# Tuning a minibinder against an MmcQ/YjbR family protein

The target was an MmcQ/YjbR family DNA-binding protein from Actinomycetota.

Target sequence: MSSASRQARPEDIDEICRSLPETELGTSWGDRPTWKVPRGDKGKGFVLYRMPHKTAVDPDTGEMYDDVVVIMTPTEVEKNALVEDRSTPFFTIDHFRGYSAVLVRQSQLGEISRQELLEVITDAWATKAPKKLVREHLGE

Starting minibinder sequence: SEEQRQTFYAIKARLFDMEMDGAPKEEAMAVFSYLLSFKAEQGDMSEELRKEMQDFIEFMKDRFNQ

Backbone model:
């Protein structure tokens, strides 16, 4: 029985990332938490807890968002589909032009289901995971 | 040109991937230096692309200082 999926929550990001094969929580620049695959010194990041920055601010107050997460996408086609879908909270910034990743505020995750978040994060993981691991996990 | 844009985007993607991976900033500085040289060596770049590259360069300078 597949789940009726509840609204996603910020806590789901770590739960989902941890559930995927060979993942490890590490750090990026500025000691920001980053989920990487595979485990070890050569892991590649697929989900990043982004440092607040003036490129992502509330347009009314000017305050930098402090809850933005970067999630890799397989292609710019999938990136654009997520960003252009008004039912999802995914967005981009000008500097990400040409880079297959989306941004999302943790406070807006409830606009999608946990299942939808799982699918987006699994796709992100698949962009960085060794091909053998991807085939085993996804059955391709 | 489209070639210039794709080269810029490839360099940008490498820098962003290095951030995602937590690569040493010193290694990223080498890639960033290559971007600066690439921009300076282009004699026939559109003003739109030149501005986009300069904006990204200023963004990256800010990131390296954090």
């Amino acid at each position: 029985m597949s789940s009726a999926s509840r609204q996603a929550r910020p806590e789901d990001i770590d739960e989902i990332c941890r559930s995927l094969p060979e993942t490890e929580l590490g750090t990026s620049w500025g000691d920001r938490p980053t989920w990487k695959v595979p485990r070890g010194d050569k892991g590649k990041g697929f989900v990043l807890y982004r440092m607040p920055h003036k490129t992502a601010v509330d347009p009314d107050t000017g305050e930098m968002y402090d809850d933005v997460v970067v999630i890799m996408t397989p292609t710019e086609v999938e990136k654009n589909a997520l960003v252009e879908d008004r039912s999802t909270p995914f967005f981009t910034i000008d500097h990400f032009r040409g880079y297959s990743a989306v941004l999302v505020r943790q406070s807006q995750l409830g606009e999608i289901s946990r299942q939808e978040l799982l699918e987006v994060i699994t796709d992100a993981w698949a962009t960085k995971a060794p091909k053998k691991l991807v085939r085993e996990h996804l059955g391709e | 040109s489209e070639e210039q844009r794709q080269t810029f985007y490839a360099i940008k993607a490498r820098l962003f991937d290095m951030e995602m991976d937590g690569a040493p900033k010193e290694e990223a500085m080498a890639v960033f230096s290559y971007l600066l040289s690439f921009k300076a060596e282009q004699g026939d770049m559109s003003e739109e692309l030149r501005k986009e590259m300069q904006d990204f360069i200023e963004f990256m300078k800010d990131r390296f200082n954090q």

Every structure and outcome here reflects a computer prediction of the interface, not a lab measurement.

## 1. D17->W

The prediction put D17->W far behind the starting design. On the binder's first helix, D17 had rested against the target's Y99, hydrogen-bonded to it and formed a salt bridge with target K128. With tryptophan there, the binder could not be placed reliably on the target. Losing the charge, adding a bulky ring, or both may have been responsible. The aspartate stayed.

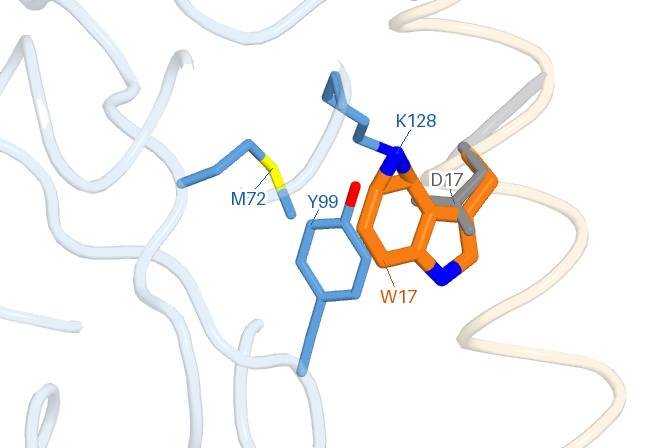
D17->W, with the old side chain in gray, the new one in orange and target residues M72, Y99 and K128 in blue. Dashes in these pictures mark polar contacts in a single prediction; the description keeps to bonds found in a majority of the models.

## 2. K12->N

For K12->N, predicted affinity went sharply down. The lysine had reached from helix 1 to hydrogen-bond with the target backbone at H95 and R97. Asparagine only grazed H95, and the binder's Y9 also lost contact with target G98. Although asparagine can donate hydrogen bonds, it was probably too short to span this gap, and the mutation was dropped.

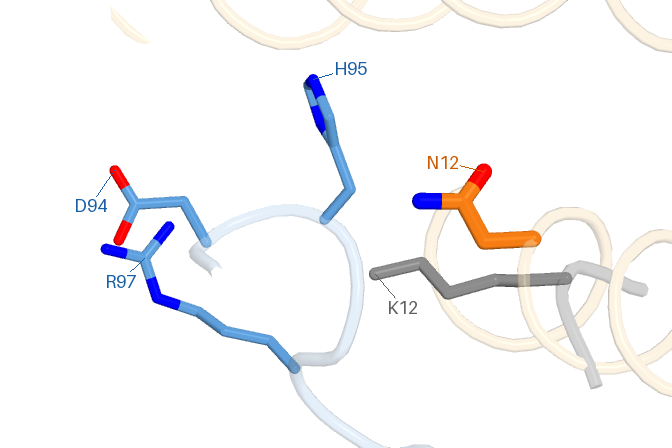
K12->N beside target residues D94, H95 and R97.

## 3. E52->D

The E52->D variant showed diminished binding in the prediction and was set aside. Both acids formed a salt bridge from helix 3 to the target's R97, but contacts shifted elsewhere. The binder gained some with target W29 and R32, while losing packing on V47 and T55 and a hydrogen bond to H53. Keeping the bridge with a shorter side chain may have pulled the binder into a poorer position.

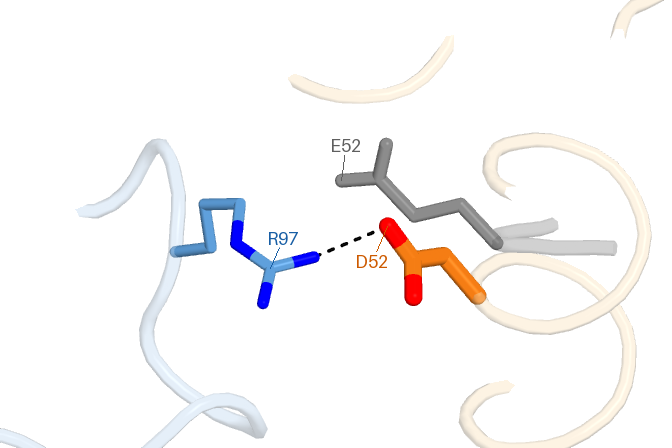
E52->D beside target residue R97.

## 4. L15->E

With L15->E, the binder was predicted to hold the target far less firmly. L15, in helix 1, had only brushed the target's W29, yet the variant had no dependable docked structure. So light a contact does not explain the loss. Perhaps the leucine supported the binder's own fold, or sat where a charge was costly to bury. The starting design remained the best so far.

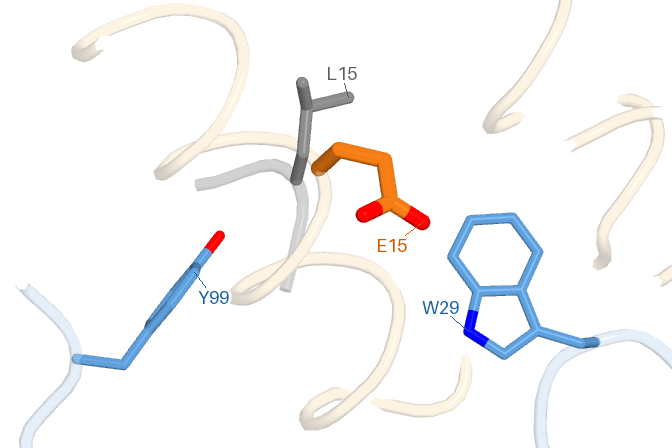
L15->E with target residues W29 and Y99.

## 5. F16->L

F16->L came out ahead of the starting design in the prediction. The phenylalanine in helix 1 had lain against the target's H95, F96 and Y99. Leucine kept F96 and Y99 but gave up H95, while the binder's R63 gained contact with target W29. A smaller hydrophobic side chain may have let the binder settle more comfortably against this aromatic patch. This became the best design so far, and L16 was carried forward.

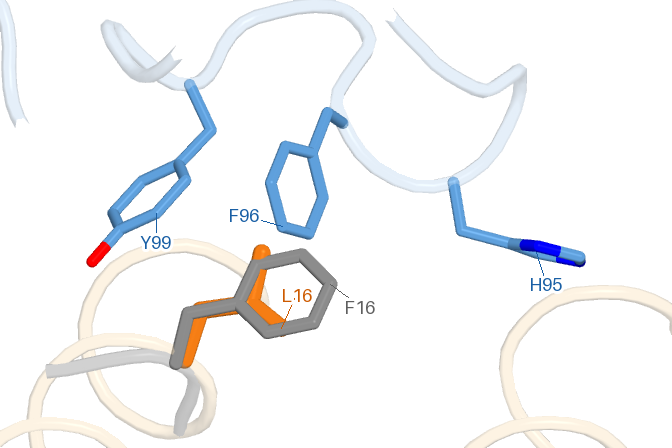
F16->L with target residues H95, F96 and Y99.

## 6. F59->R

Computed affinity went down with F59->R. From helix 3, F59 had packed against the target's H53, T55 and H95. Arginine held on to H95 and hydrogen-bonded to it, but let go of the others. New contacts elsewhere, including a salt bridge from binder E19 to target R32, did not compensate. A broad ring seemed to suit this surface better than a flexible, charged chain, and F59 stayed.

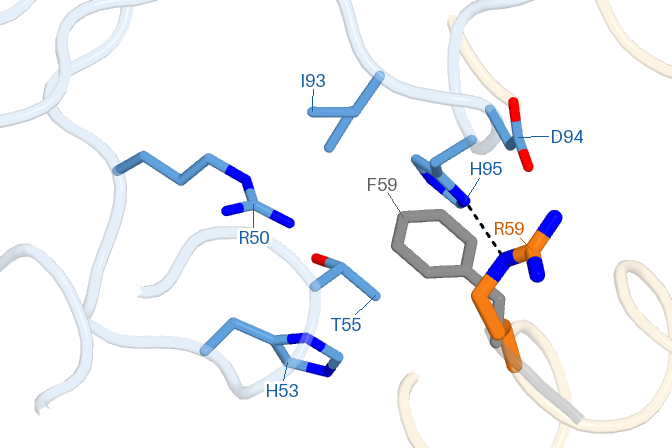
F59->R among target residues including R50, H53, T55 and H95.

## 7. M20->L

The M20->L variant preserved predicted binding. The methionine in helix 1 had nestled against G45, F46, L48, V70 and M72 on the target's strands. Leucine lost F46 and V70, kept the rest and picked up T34. The patch apparently accepted either hydrophobic shape, but with no gain the mutation was not kept.

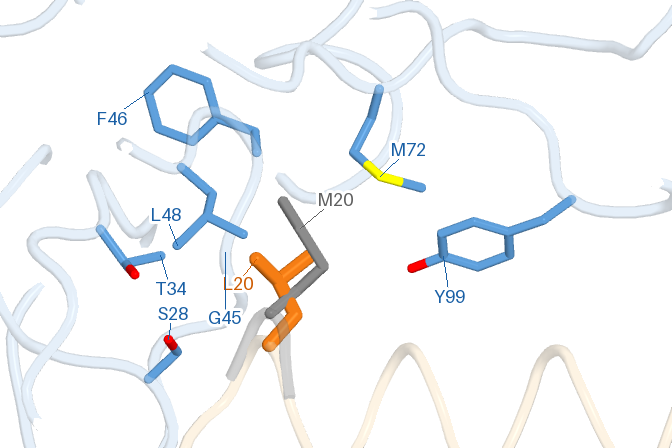
M20->L among target residues including T34, G45, F46, L48 and M72.

## 8. M18->I

With M18->I, the binder was expected to hold the target just as firmly. Methionine and isoleucine alike only skimmed the target's W29 from helix 1. Exchanging hydrophobic side chains at such a marginal contact seemed to matter little in this design, and M18 remained.

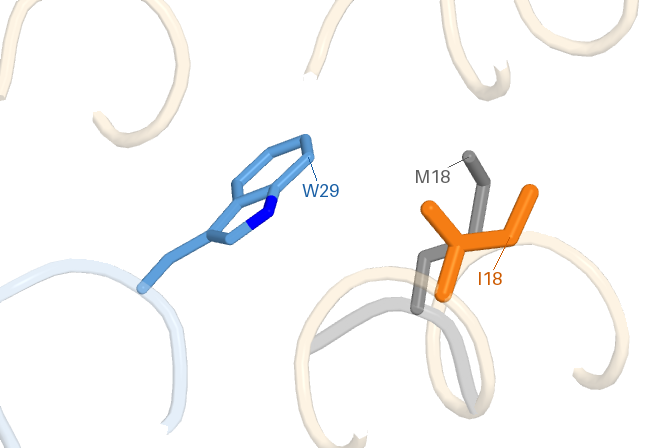
M18->I beside target residue W29.

## 9. D21->N

The prediction placed D21->N level with the best design so far. Near the end of helix 1, either residue leaned on the target's K44, hydrogen-bonded to the backbone of G45 and used its own backbone to bond with K36. Asparagine is close to aspartate in shape but neutral, which suggests that the charge added little despite the nearby lysines. The mutation was not adopted.

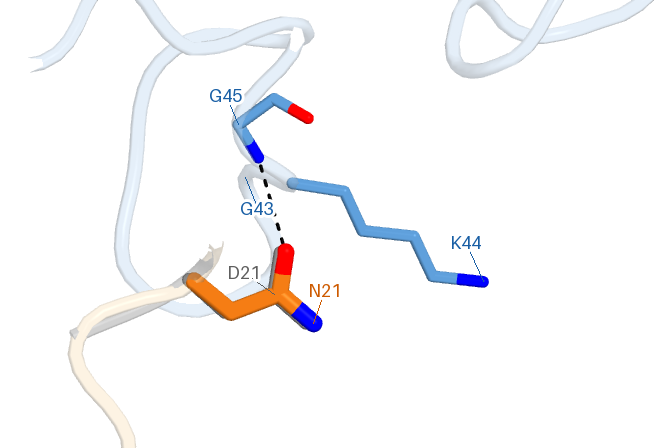
D21->N with target residues G43, K44 and G45.

## 10. K12->N

K12->N, now made in the design carrying L16, sent predicted affinity down. The hydrogen bonds from helix 1 to the target backbone at H95 and R97 disappeared, and asparagine found no lasting contact in their place. Binder E19 gained a salt bridge to target R32, but that was not enough. As before, lysine's reach appeared to matter, and K12 stayed.

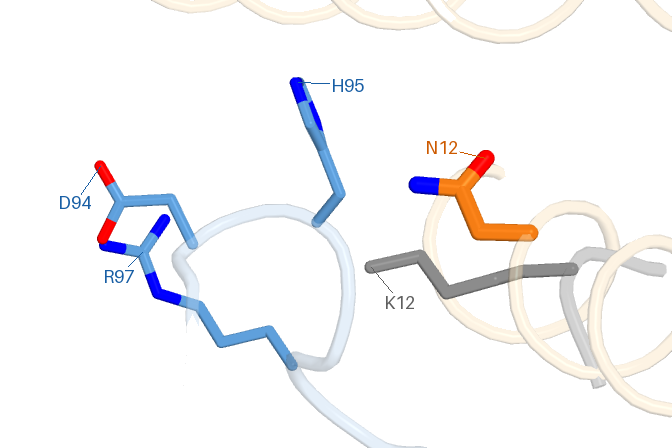
K12->N with target residues D94, H95 and R97.

## 11. Y9->K

Modelled binding was preserved in the Y9->K variant. The tyrosine in helix 1 had rested on R97 and G98 in a target loop. Lysine kept G98 and exchanged the R97 contact for a salt bridge with target E76. Ring packing and charge pairing looked like a roughly even trade, and Y9 was retained.

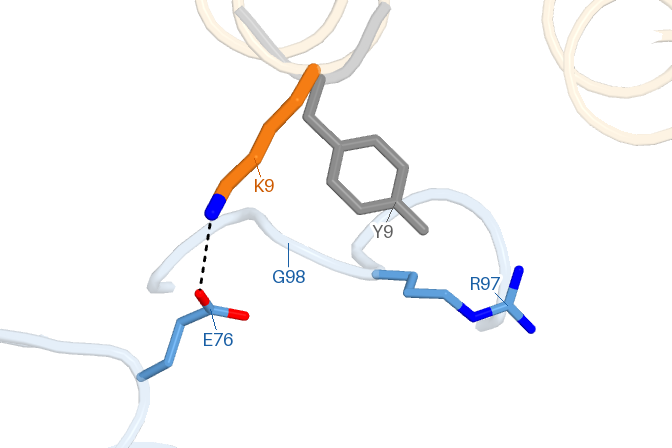
Y9->K with target residues E76, R97 and G98.

## 12. R63->L

With R63->L, the binder was predicted to hold the target more firmly. The arginine in helix 3 had touched the target's W29, but it also put a positive charge close to target R50. Leucine kept W29, added target M51 and removed that likely repulsion, a plausible reason for the gain.

Helix 1 adjusted too. Binder M18 settled against target W29, binder E19 met target L48, and the backbone of binder D17 bonded to target Y99, although binder D21 lost its bond to target K36. The variant carrying L16 and L63 became the best design so far.

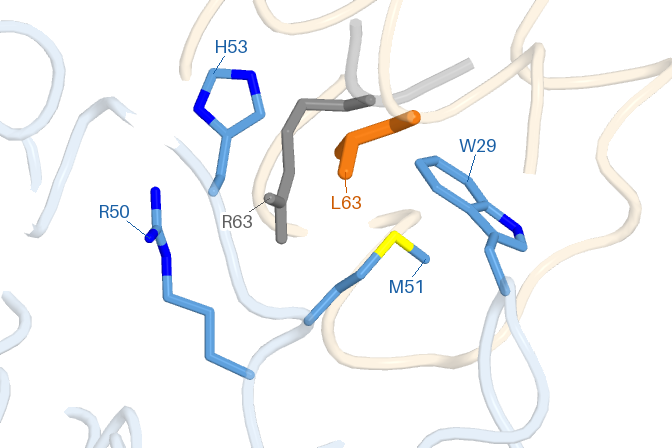
R63->L with target residues W29, R50, M51 and H53.

## 13. R14->Q

R14->Q came out level with the best design so far in the prediction. Although position 14 lay in helix 1 among interface residues, neither arginine nor glutamine engaged the target consistently. That probably explains why removing the charge made no clear difference. The mutation was left behind.

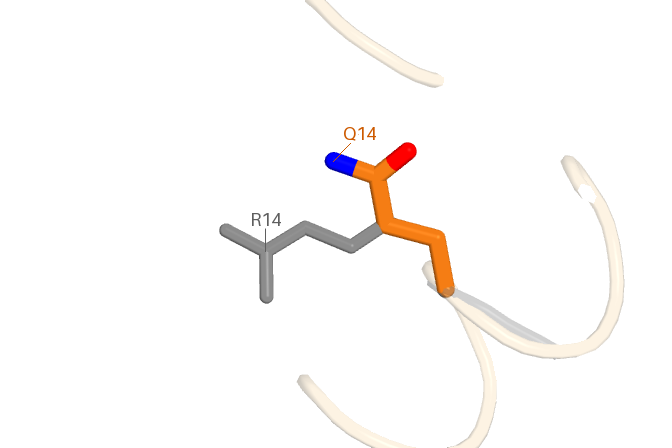
R14->Q, with no target residue close enough to be drawn.

## 14. E19->W

Predicted affinity stayed flat with E19->W. The glutamate in helix 1 had packed against the target's W29 and L48, with its backbone bonded to S28. Tryptophan lost that bond but extended the packing to target M51 and F96. Elsewhere, binder D21 and F59 gained contacts while K12, D17 and M18 lost some. The large ring may have won its extra surface at its neighbors' expense, and it was not kept.

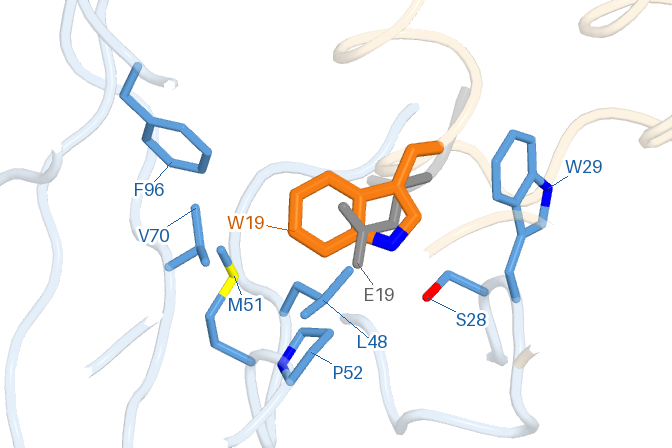
E19->W among target residues including S28, W29, L48, M51 and F96.

## 15. M18->I

M18->I, this time in the design carrying L16 and L63, diminished predicted binding and was discarded. Both side chains packed against the target's W29. Further along helix 1, however, K12 lost its packing on target H95 and D17 lost its backbone bond to target Y99, while E19 gained a salt bridge to target R32.

The same mutation had been neutral when position 18 hardly reached W29. Once the residue sat closer, isoleucine's branching near the backbone may have been harder to accommodate.

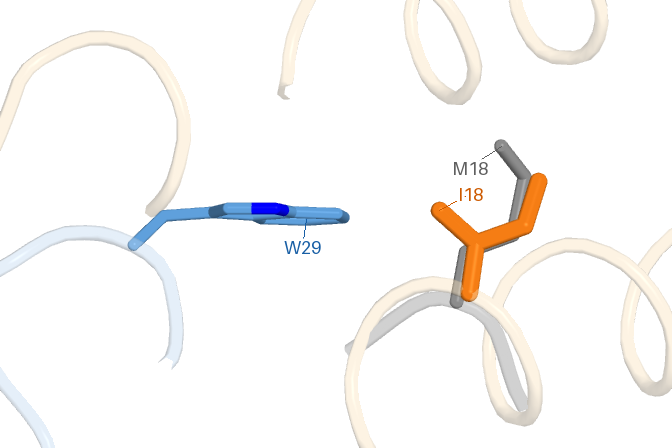
M18->I with target residue W29.

## 16. F64->M

With F64->M, the modelled binder held the target just as firmly. Either side chain reached the target's W29 from helix 3, suggesting that an aromatic ring was not essential here. Some packing disappeared elsewhere, including that of binder L63 on target M51, without an evident cost. F64 stayed.

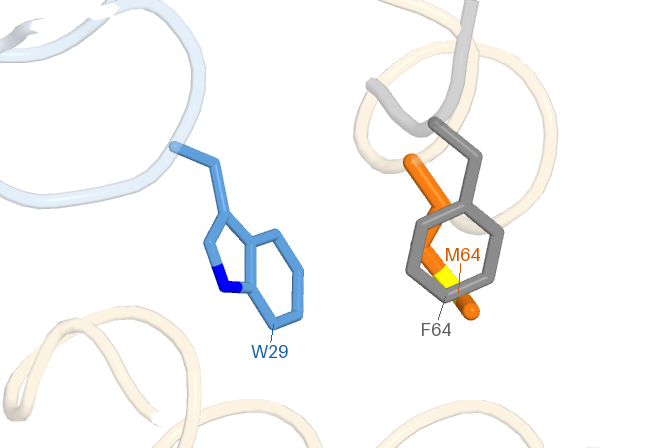
F64->M beside target residue W29.

## 17. F59->D

The prediction left F59->D behind the best design so far. Aspartate replaced the ring's packing against the target's H53 and H95 with a hydrogen bond to H95, and binder L63 and Q66 both lost touch with target M51. With either charge now having fared worse at this helix 3 position, the likeliest common cause was the missing nonpolar ring. F59 was retained.

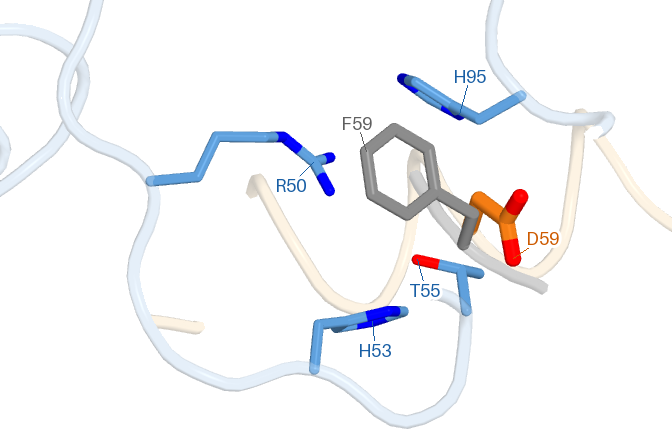
F59->D with target residues R50, H53, T55 and H95.

## 18. E26->S

For E26->S, computed affinity was essentially unchanged. Neither glutamate nor serine made a persistent contact with the target from this spot in helix 2, so there was presumably little to gain or lose. The mutation was not carried forward.

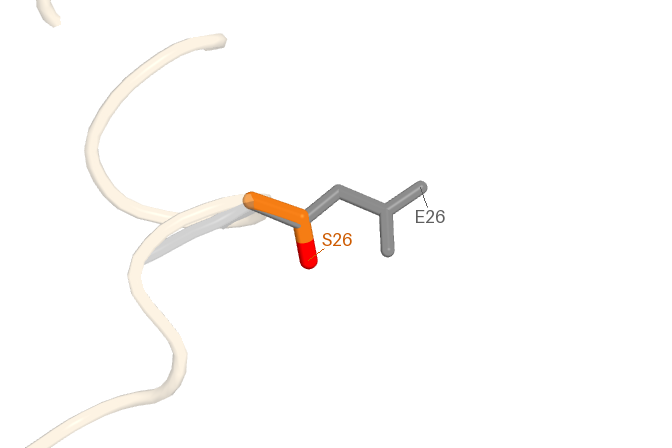
E26->S, with no target residue near enough to be shown.

## The final design

The best design overall was F16->L + R63->L. Its predicted binding was far better than that of the starting design, and its interface was modelled with confidence.

Final sequence: SEEQRQTFYAIKARLLDMEMDGAPKEEAMAVFSYLLSFKAEQGDMSEELRKEMQDFIEFMKDLFNQ

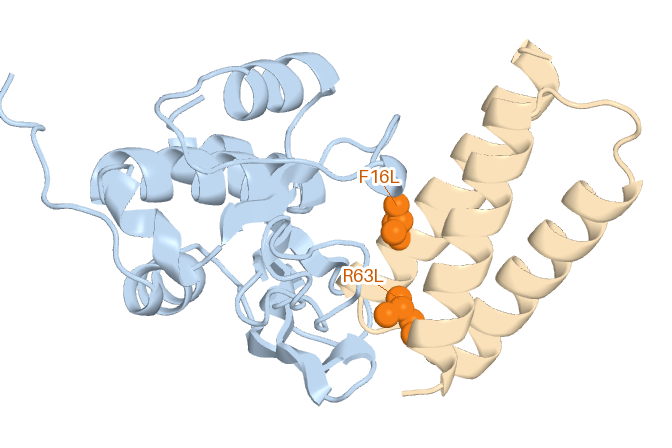
The whole final complex, with the target in pale blue, the binder in pale orange and the side chains changed by F16->L + R63->L as orange spheres.

## What this target wants from a binder

The predictions favor an interface carried mainly by helices 1 and 3. On helix 1, they favor a long hydrogen-bond donor, K12, to reach the target backbone at H95 and R97, and a small acid, D17, against target Y99 and K128. Between these, leucine suits position 16 better than phenylalanine. Position 20 covers the target's strands about equally well with methionine or leucine.

On helix 3, the predictions favor glutamate over aspartate at 52, opposite target R97, and phenylalanine at 59, against target H53 and H95. At 63 they prefer a neutral, hydrophobic leucine, which joins binder M18, M60 and F64 around the target's W29. Binder positions 9, 14, 19, 21, 26 and 64 each tolerated the one substitution tried, without benefit.

The changes to avoid are a positive charge near target R50, a charged residue at binder position 59, glutamate at 15, tryptophan at 17, and shorter side chains at 12 or 52. Isoleucine at 18 was also disfavored once L63 was present, so a mutation that looks harmless in one design is worth checking again in the next.